The target is the DUF705 domain-containing protein from Archangiaceae, met here by a 73-residue minibinder.

Target sequence: MTSPAAPSPAIYVDVDDTLVRSFGAKRIPMTGMVERVRELAQKGATLYLWSTGGAEYARRTAAELGLEDCFQAFLPKPEVLIDDRALEDWKVSEIHPAACHSMRLEDILRTRRG

Starting binder: QNARFPAERRNIANDLADYALAQGEREFSPELLEEMEDAITAIVNDFDLSPAQRRRFKRGLMKEFRAAFRRLQ

Predicted starting complex, target first:
Amino acid sequence: MTSPAAPSPAIYVDVDDTLVRSFGAKRIPMTGMVERVRELAQKGATLYLWSTGGAEYARRTAAELGLEDCFQAFLPKPEVLIDDRALEDWKVSEIHPAACHSMRLEDILRTRRG
Amino acid sequence: QNARFPAERRNIANDLADYALAQGEREFSPELLEEMEDAITAIVNDFDLSPAQRRRFKRGLMKEFRAAFRRLQ
Repeated sequence: MTSPAAPSPAIYVDVDDTLVRSFGAKRIPMTGMVERVRELAQKGATLYLWSTGGAEYARRTAAELGLEDCFQAFLPKPEVLIDDRALEDWKVSEIHPAACHSMRLEDILRTRRG
Repeated sequence: QNARFPAERRNIANDLADYALAQGEREFSPELLEEMEDAITAIVNDFDLSPAQRRRFKRGLMKEFRAAFRRLQ
């Protein structure tokens, strides 16, 4: 039992226009995506929430939605990446919230591994 | 902008309807409809659409909001 990295893909979830839509002071939950995050967490997915608004903004938003315990961590979105591989070479699945809402959970949980 | 716009429009409409119902709205009052028009305008303005595309997207979105609001009651 030496496979510490074996099972779940790391899934990064955005805040704005992914879990909430904002206009003025109002924030409208995207209930389909909120439920999807809960379902992924219940399936044991490793989830991170990130935002250009920063880690505390991400955490607060998750708390407001009742999702704080679903995420391993809250992060800012990176503005600079220092990595020996270009981002497009990372073998990451990109899923739009509209597609995510209608996809099967097993299809979301598929890991892209080069 | 891309092939996801029709699904995204339906999702936005459903989210707006859920929001209105969560606020206790049960009828199409002038106040509710004005609030939804403002929200729809703000949301649609974030898309990279021509003025004509924006008008069509807004009309479709309001129509779908009304349908979702009635259906979810």

Every structure and every binding outcome described here is computed by a model; none has been measured.

On the binder's helix 1, D15 forms a salt bridge with the target's R21, packs against M30 and hydrogen-bonds through its side chain to the backbone of T31. What happens with D15Q, which keeps a similar size but drops the negative charge? The mutant underperforms the starting design in silico, so the starting design remains the current lead. The model gives no dependable placement for Q15, so its new contacts can't be read. The likely reason is charge: a neutral glutamine can hydrogen-bond, but it cannot form a salt bridge with R21.

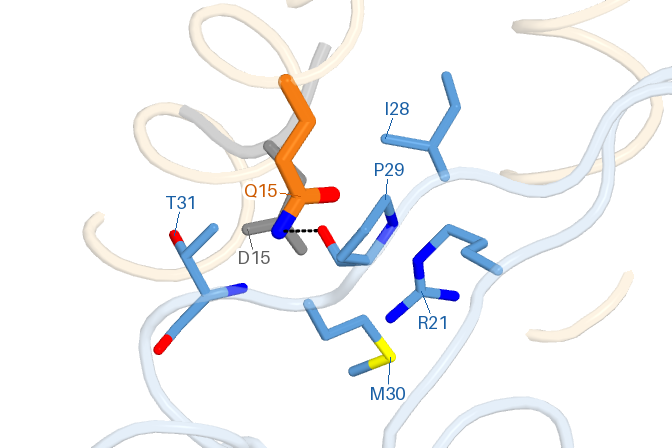
Close-up of D15Q, with the old side chain in gray, the new one in orange and the target's R21, I28, P29, M30 and T31 in blue. Each close-up shows one of several predicted models, with close polar atoms joined by dashes; a bond that most other predictions lack is treated as absent in the text.

A39 lies on the binder's helix 2, where its small methyl group packs against the target's F23. Does A39F, a much larger aromatic side chain, change the result? Predicted binding is about the same, and the lead stays as it is. F39 now packs on the target's K26 and I28 instead of F23, while the binder's I43 picks up a contact with F23. One plausible reading is that the contacts gained and lost roughly cancel out.

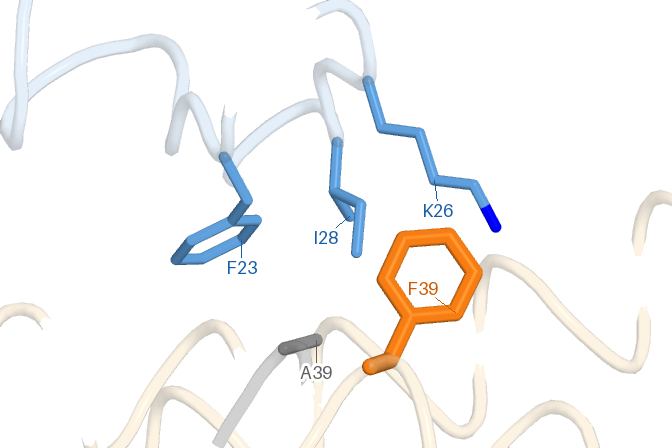
Close-up of A39F beside the target's F23, K26 and I28.

I12, on helix 1, packs against the target's R21. Since arginine is positively charged, would an acid do better here, as in I12E? Computed binding goes down, and I12 is kept. E12 has no reliable modelled position, so there is no sign of a new salt bridge to R21. Perhaps the greasy surface of isoleucine matters more at this position than another negative charge.

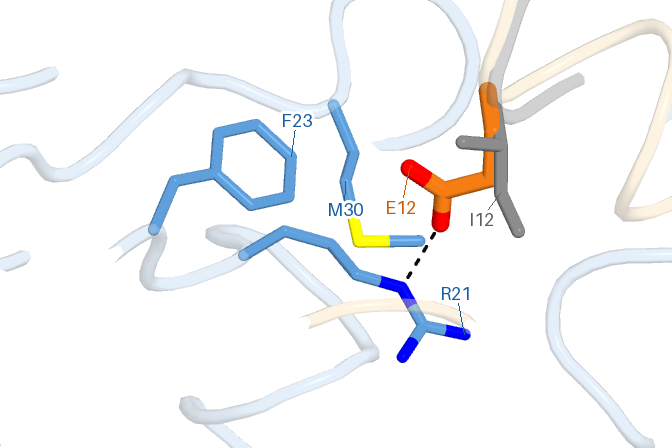
Close-up of I12E with the target's R21, F23 and M30 drawn.

Glutamate is long and flexible, so what about the shorter acid at the same place, I12D? This mutant is also predicted to be harmful, and the current lead is unchanged. Again the model doesn't settle on a pose for the new side chain. Two acids of different length now give the same answer, which fits the idea that this position prefers a nonpolar side chain.

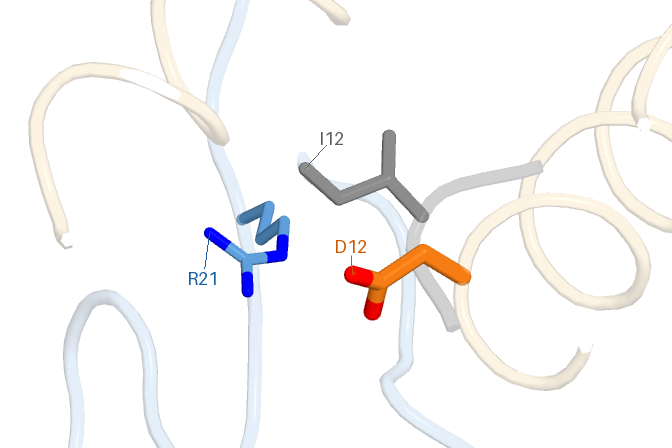
Close-up of I12D near the target's R21.

On helix 2, the binder's E35 forms a salt bridge with the target's K26. How does E35D fare, with the same charge on a shorter side chain? The mutation is predicted to be harmless: binding comes out level with the lead, which is not replaced. D35 keeps the salt bridge to K26, which probably explains the tie. The model does lose the salt bridge between the binder's D15 and the target's R21, yet the result barely moves, a reminder that one contact in one model is weak evidence.

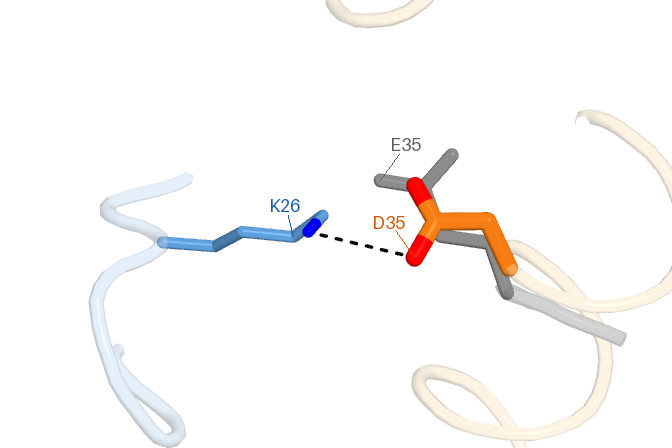
Close-up of E35D with the target's K26 drawn.

Consider two mutations together: I12F, which swaps one greasy side chain for a larger aromatic one facing R21, and E35Q, which removes the negative charge facing K26. What does the pair do? Predicted affinity is lower, and neither mutation is carried forward. Neither new side chain is placed with confidence. Losing the charge opposite K26 may contribute, but I12F could equally be at fault, and this mutant cannot separate them.

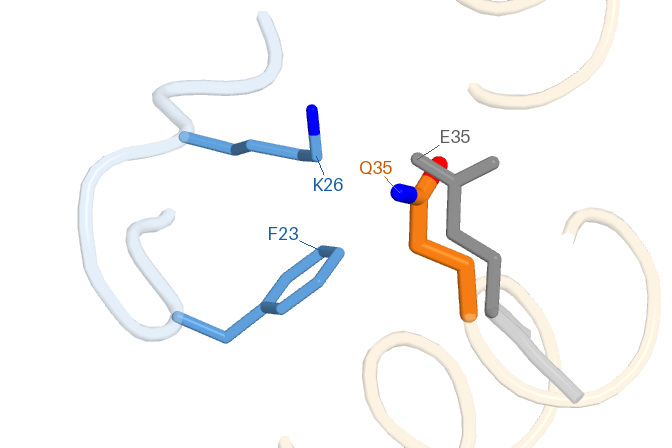
Close-up of E35Q with the target's F23 and K26 drawn.

Back at position 15, what does D15K do, replacing the acid with a base? It underperforms the lead in silico, and D15 stays. The modelled pose is too uncertain to show what K15 touches. The chemistry offers a simple inference, though: lysine and the target's R21 are both positive, so an attraction is exchanged for a likely repulsion.

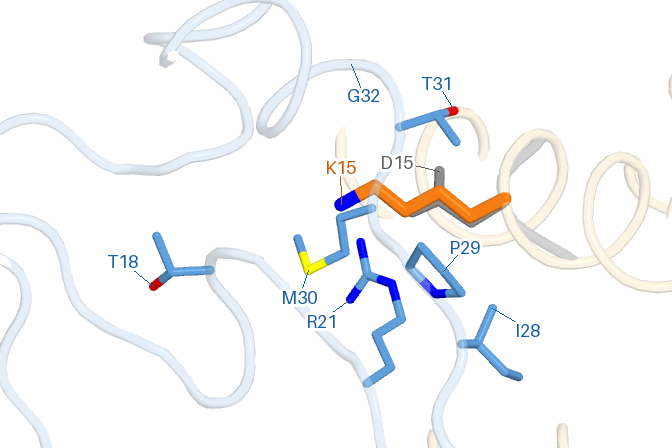
Close-up of D15K, laid onto the earlier design's pose, with the target's T18, R21, I28, P29, M30, T31 and G32 drawn.

Y19, further along helix 1, rests its aromatic ring on the target's K26 and I28. Could arginine, also long but charged, serve in its place, as in Y19R? Predicted binding is weaker, so tyrosine remains in the lead. No trustworthy pose emerges for R19. A positive side chain beside K26 probably meets like charge, and it gives up the aromatic ring as well.

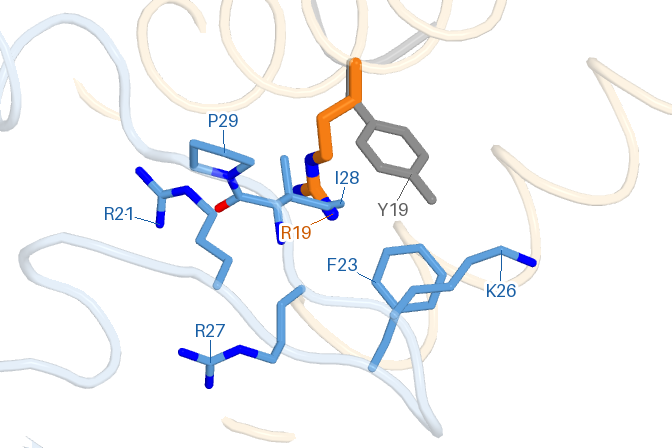
Close-up of Y19R, laid onto the earlier design's pose, with the target's R21, F23, K26, R27, I28 and P29 drawn.

Next, two helix 1 side chains are cut back to alanine at once: E8A, at a residue that only grazes the target's R21, H96 and A98, and Y19A, at the one packed on K26 and I28. How does this mutant compare? Computed binding goes down, and both original residues are retained. The model cannot place either alanine at the interface with confidence. Losing the large ring at position 19 is a reasonable suspect, but the mutant does not isolate it from the loss of E8.

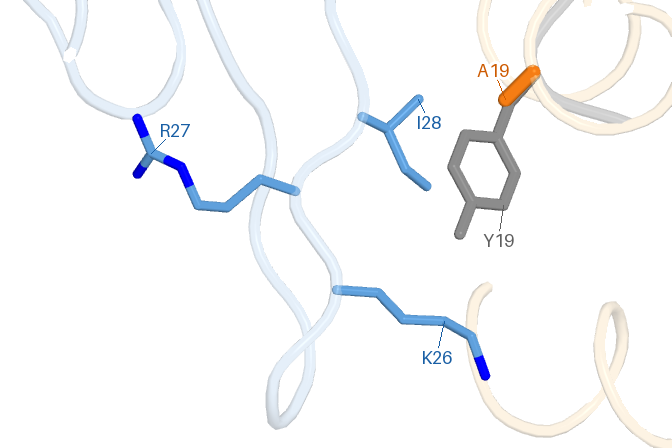
Close-up of Y19A, laid onto the earlier design's pose, with the target's K26, R27 and I28 drawn.

Suppose D15 and Y19 both become aliphatic, through D15L and Y19I. Can greasy side chains take over from an acid and an aromatic ring? The pair is predicted to be harmful, and the lead holds. Neither new residue has a settled position. Leucine cannot pair with the charge on R21, which agrees with the other replacements at position 15; how much Y19I adds is unknown.

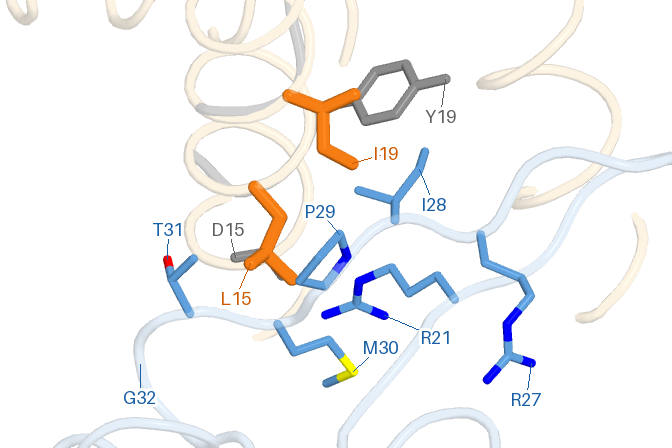
Close-up of D15L and Y19I, laid onto the earlier design's pose, with the target's R21, R27, I28, P29, M30, T31 and G32 drawn.

Another pair spans both helices: E8I removes an acid that sits at the edge of the contact, and A39H puts a larger, polar ring where alanine packs on F23. What is the effect? Predicted affinity is lower than the lead's, so both mutations are dropped. The new contacts are not resolved. Since A39F alone is neutral, size by itself need not be the problem at 39, but the blame cannot be divided between the two changes.

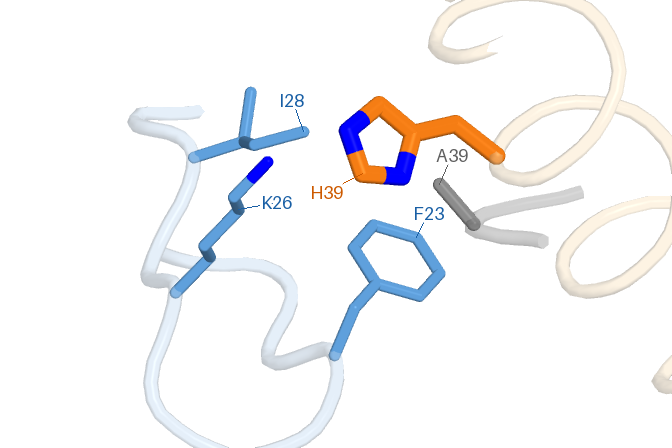
Close-up of A39H with the target's F23, K26 and I28 drawn.

I43, on helix 2, makes only slight contact with the target's R21 in the lead. What does I43Y do, adding an aromatic ring with a hydroxyl? It outperforms the lead by a wide margin in silico and becomes the current lead. Y43 packs on the target's F23. Around it, the binder's I12 and L16 also come to pack on F23, and E8 forms a salt bridge with R21. A likely reason is that an aromatic side chain suits a phenylalanine neighbor, with the other new contacts perhaps sharing in the gain.

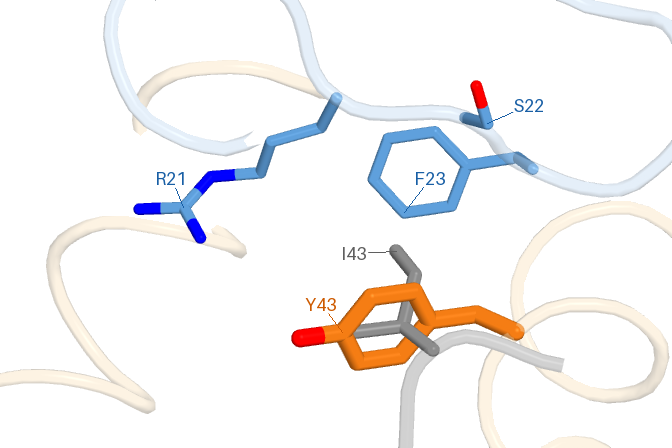
Close-up of I43Y with the target's R21, S22 and F23 drawn.

With Y43 now in place, what if the ring grows again through Y43W, while the neighboring A42, which lightly touches the target's F23 and G24, becomes a larger greasy residue through A42L? This double mutant is predicted to bind less well, and the lead keeps A42 and Y43. Both new side chains pack on F23, so the listed contacts don't explain the drop. Crowding from two larger side chains is possible, but nothing here shows which one matters.

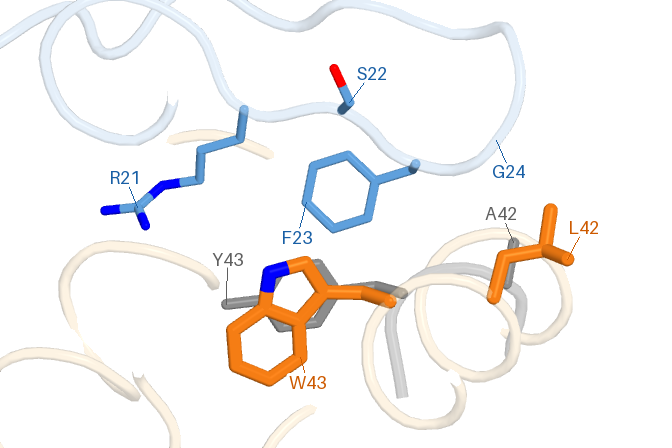
Close-up of Y43W and A42L with the target's R21, S22, F23 and G24 drawn.

D18 sits on helix 1, where it packs against the target's T31 and hydrogen-bonds to it. How does D18I compare, giving up that polar contact for a greasy side chain? Predicted binding is stronger, and the mutant becomes the current lead. I18 still packs on T31. Meanwhile the binder's D15 gains a hydrogen bond to T31, and Y43 now also packs on R21. Perhaps nonpolar packing is worth more here than D18's hydrogen bond, particularly with D15 supplying one.

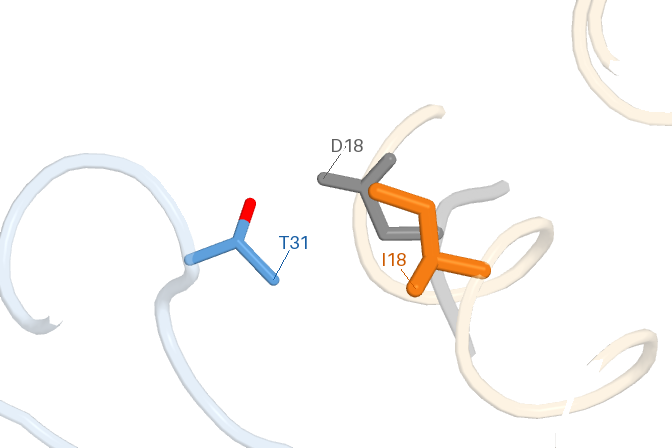
Close-up of D18I against the target's T31.

In this lead, Y43 packs on both R21 and F23 of the target. How much rests on its ring, if Y43S replaces it with a small polar side chain? Computed binding goes down sharply, and Y43 stays. S43 still touches F23 but no longer packs on R21. The small serine offers far less surface than tyrosine, which is probably the main cost.

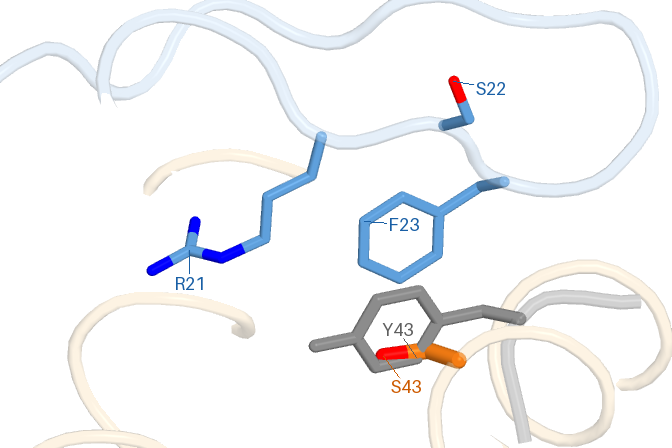
Close-up of Y43S with the target's R21, S22 and F23 drawn.

Two more helix 1 positions change together: E8D shortens the acid paired with the target's R21, and L16K puts a positive charge where leucine packs on F23. What follows? The mutant underperforms badly in silico, leaving the lead as it was. Neither replacement gets a confident pose. A charged lysine is a poor substitute for greasy packing on F23, which makes it a natural suspect, but E8D has not been tested alone.

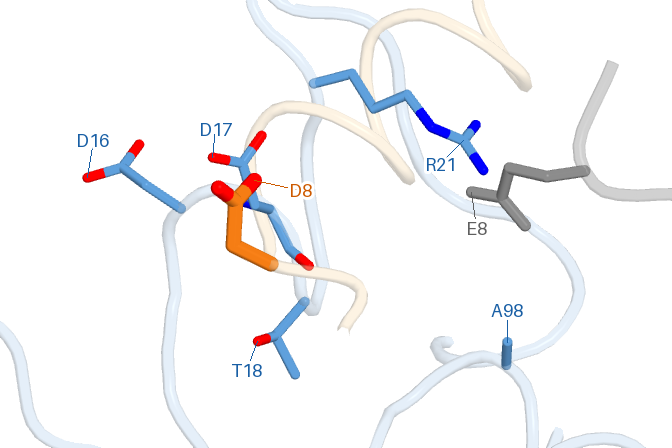
Close-up of E8D, laid onto the earlier design's pose, with the target's D16, D17, T18, R21 and A98 drawn.

Position 19 returns with Y19W, a larger aromatic ring over K26 and I28, alongside D46T on helix 2, at a residue with no steady contact to the target. Does the pair help? It is predicted to be helpful, and both mutations enter the current lead. W19 packs on the same two target residues as Y19 did, and T46 still makes no steady contact. The broader ring may cover more of K26 and I28, though D46T's share is not isolated.

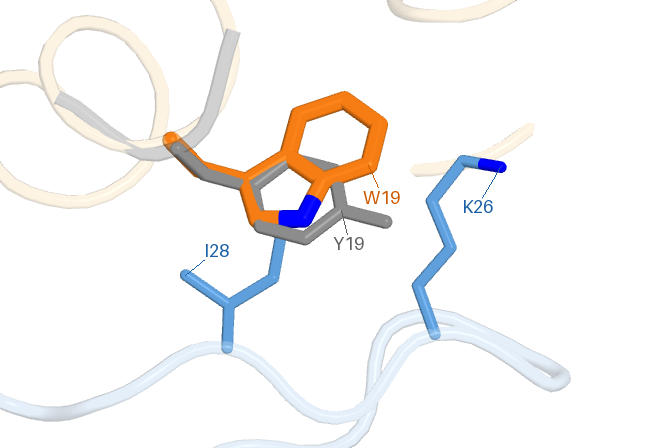
Close-up of Y19W with the target's K26 and I28 drawn.

In the current lead, D15 pairs with R21, packs on M30 and hydrogen-bonds to T31 as well as to its backbone. Could an aromatic side chain work there, as in D15Y? Predicted affinity is far lower, and the acid remains. The model finds no firm pose for Y15. Tyrosine is bulkier and normally uncharged, so the salt bridge to R21 is the clearest thing it cannot replace.

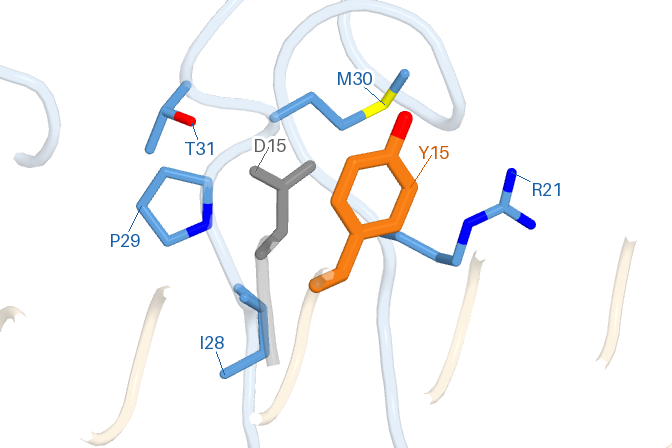
Close-up of D15Y with the target's R21, I28, P29, M30 and T31 drawn.

Finally, take two residues without steady target contacts: A22R on helix 1 and F47M in a loop. Does changing them matter? The pair is predicted to be harmless, on a par with the lead, and is not carried forward. R22 does no more than graze the target's T31, and M47 still makes no steady contact. With so little touching the target before or after, a flat result is unsurprising.

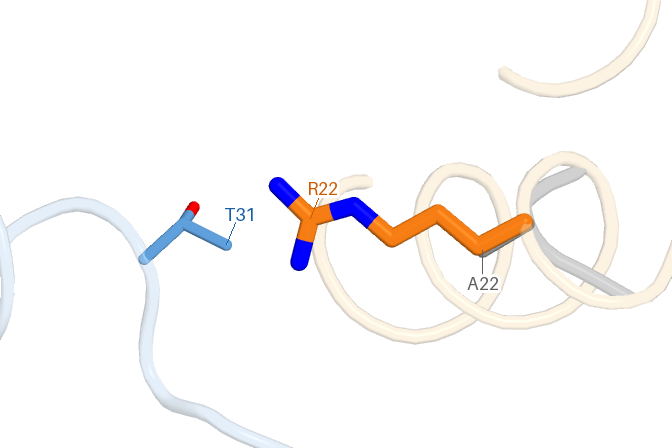
Close-up of A22R with the target's T31 drawn.

The best design overall is therefore the lead carrying I43Y, D18I, Y19W and D46T, and it is predicted to bind far better than the starting design.

Final design: QNARFPAERRNIANDLAIWALAQGEREFSPELLEEMEDAITAYVNTFDLSPAQRRRFKRGLMKEFRAAFRRLQ

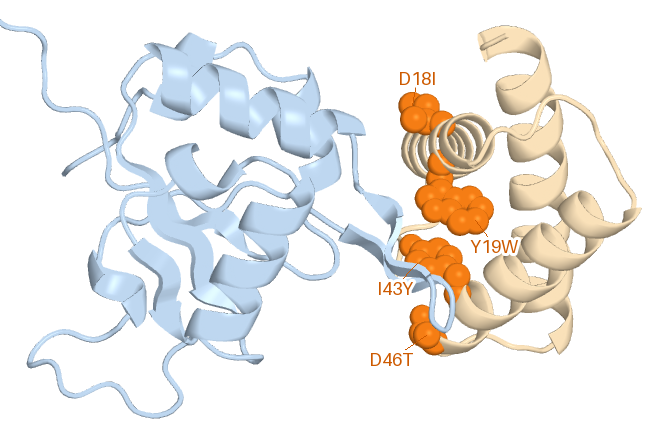
The whole final complex, with the target in pale blue, the binder in pale orange and the side chains that differ from the start as orange spheres.

What does this target want from a binder? The predictions favor meeting its positive charges with acids and its F23 with greasy or aromatic side chains. The clearest case is D15, facing R21, M30 and T31: glutamine, lysine and tyrosine each fail there alone, and leucine fails as part of a pair. Position 35 also favors an acid opposite K26. Aspartate does as well as glutamate, while glutamine is seen only in a losing pair. E8 pairs with R21 in the final model, but its replacements were all tested alongside other mutations, so its importance is less certain.

Around F23, position 43 favors tyrosine strongly over both isoleucine and serine; tryptophan remains unclear because it came with A42L. Position 12 favors isoleucine over either acid, and L16 appears to belong to the same greasy patch, though its only test was in a pair. Position 39 tolerates phenylalanine as well as alanine. Over K26 and I28, position 19 favors an aromatic ring: arginine loses alone, and tryptophan does well, albeit with D46T beside it. At position 18, against T31, isoleucine is favored over aspartate.

What the predictions advise against is placing positive charge near R21 or K26, removing the acid at 15, putting acids at 12, or shrinking the ring at 43.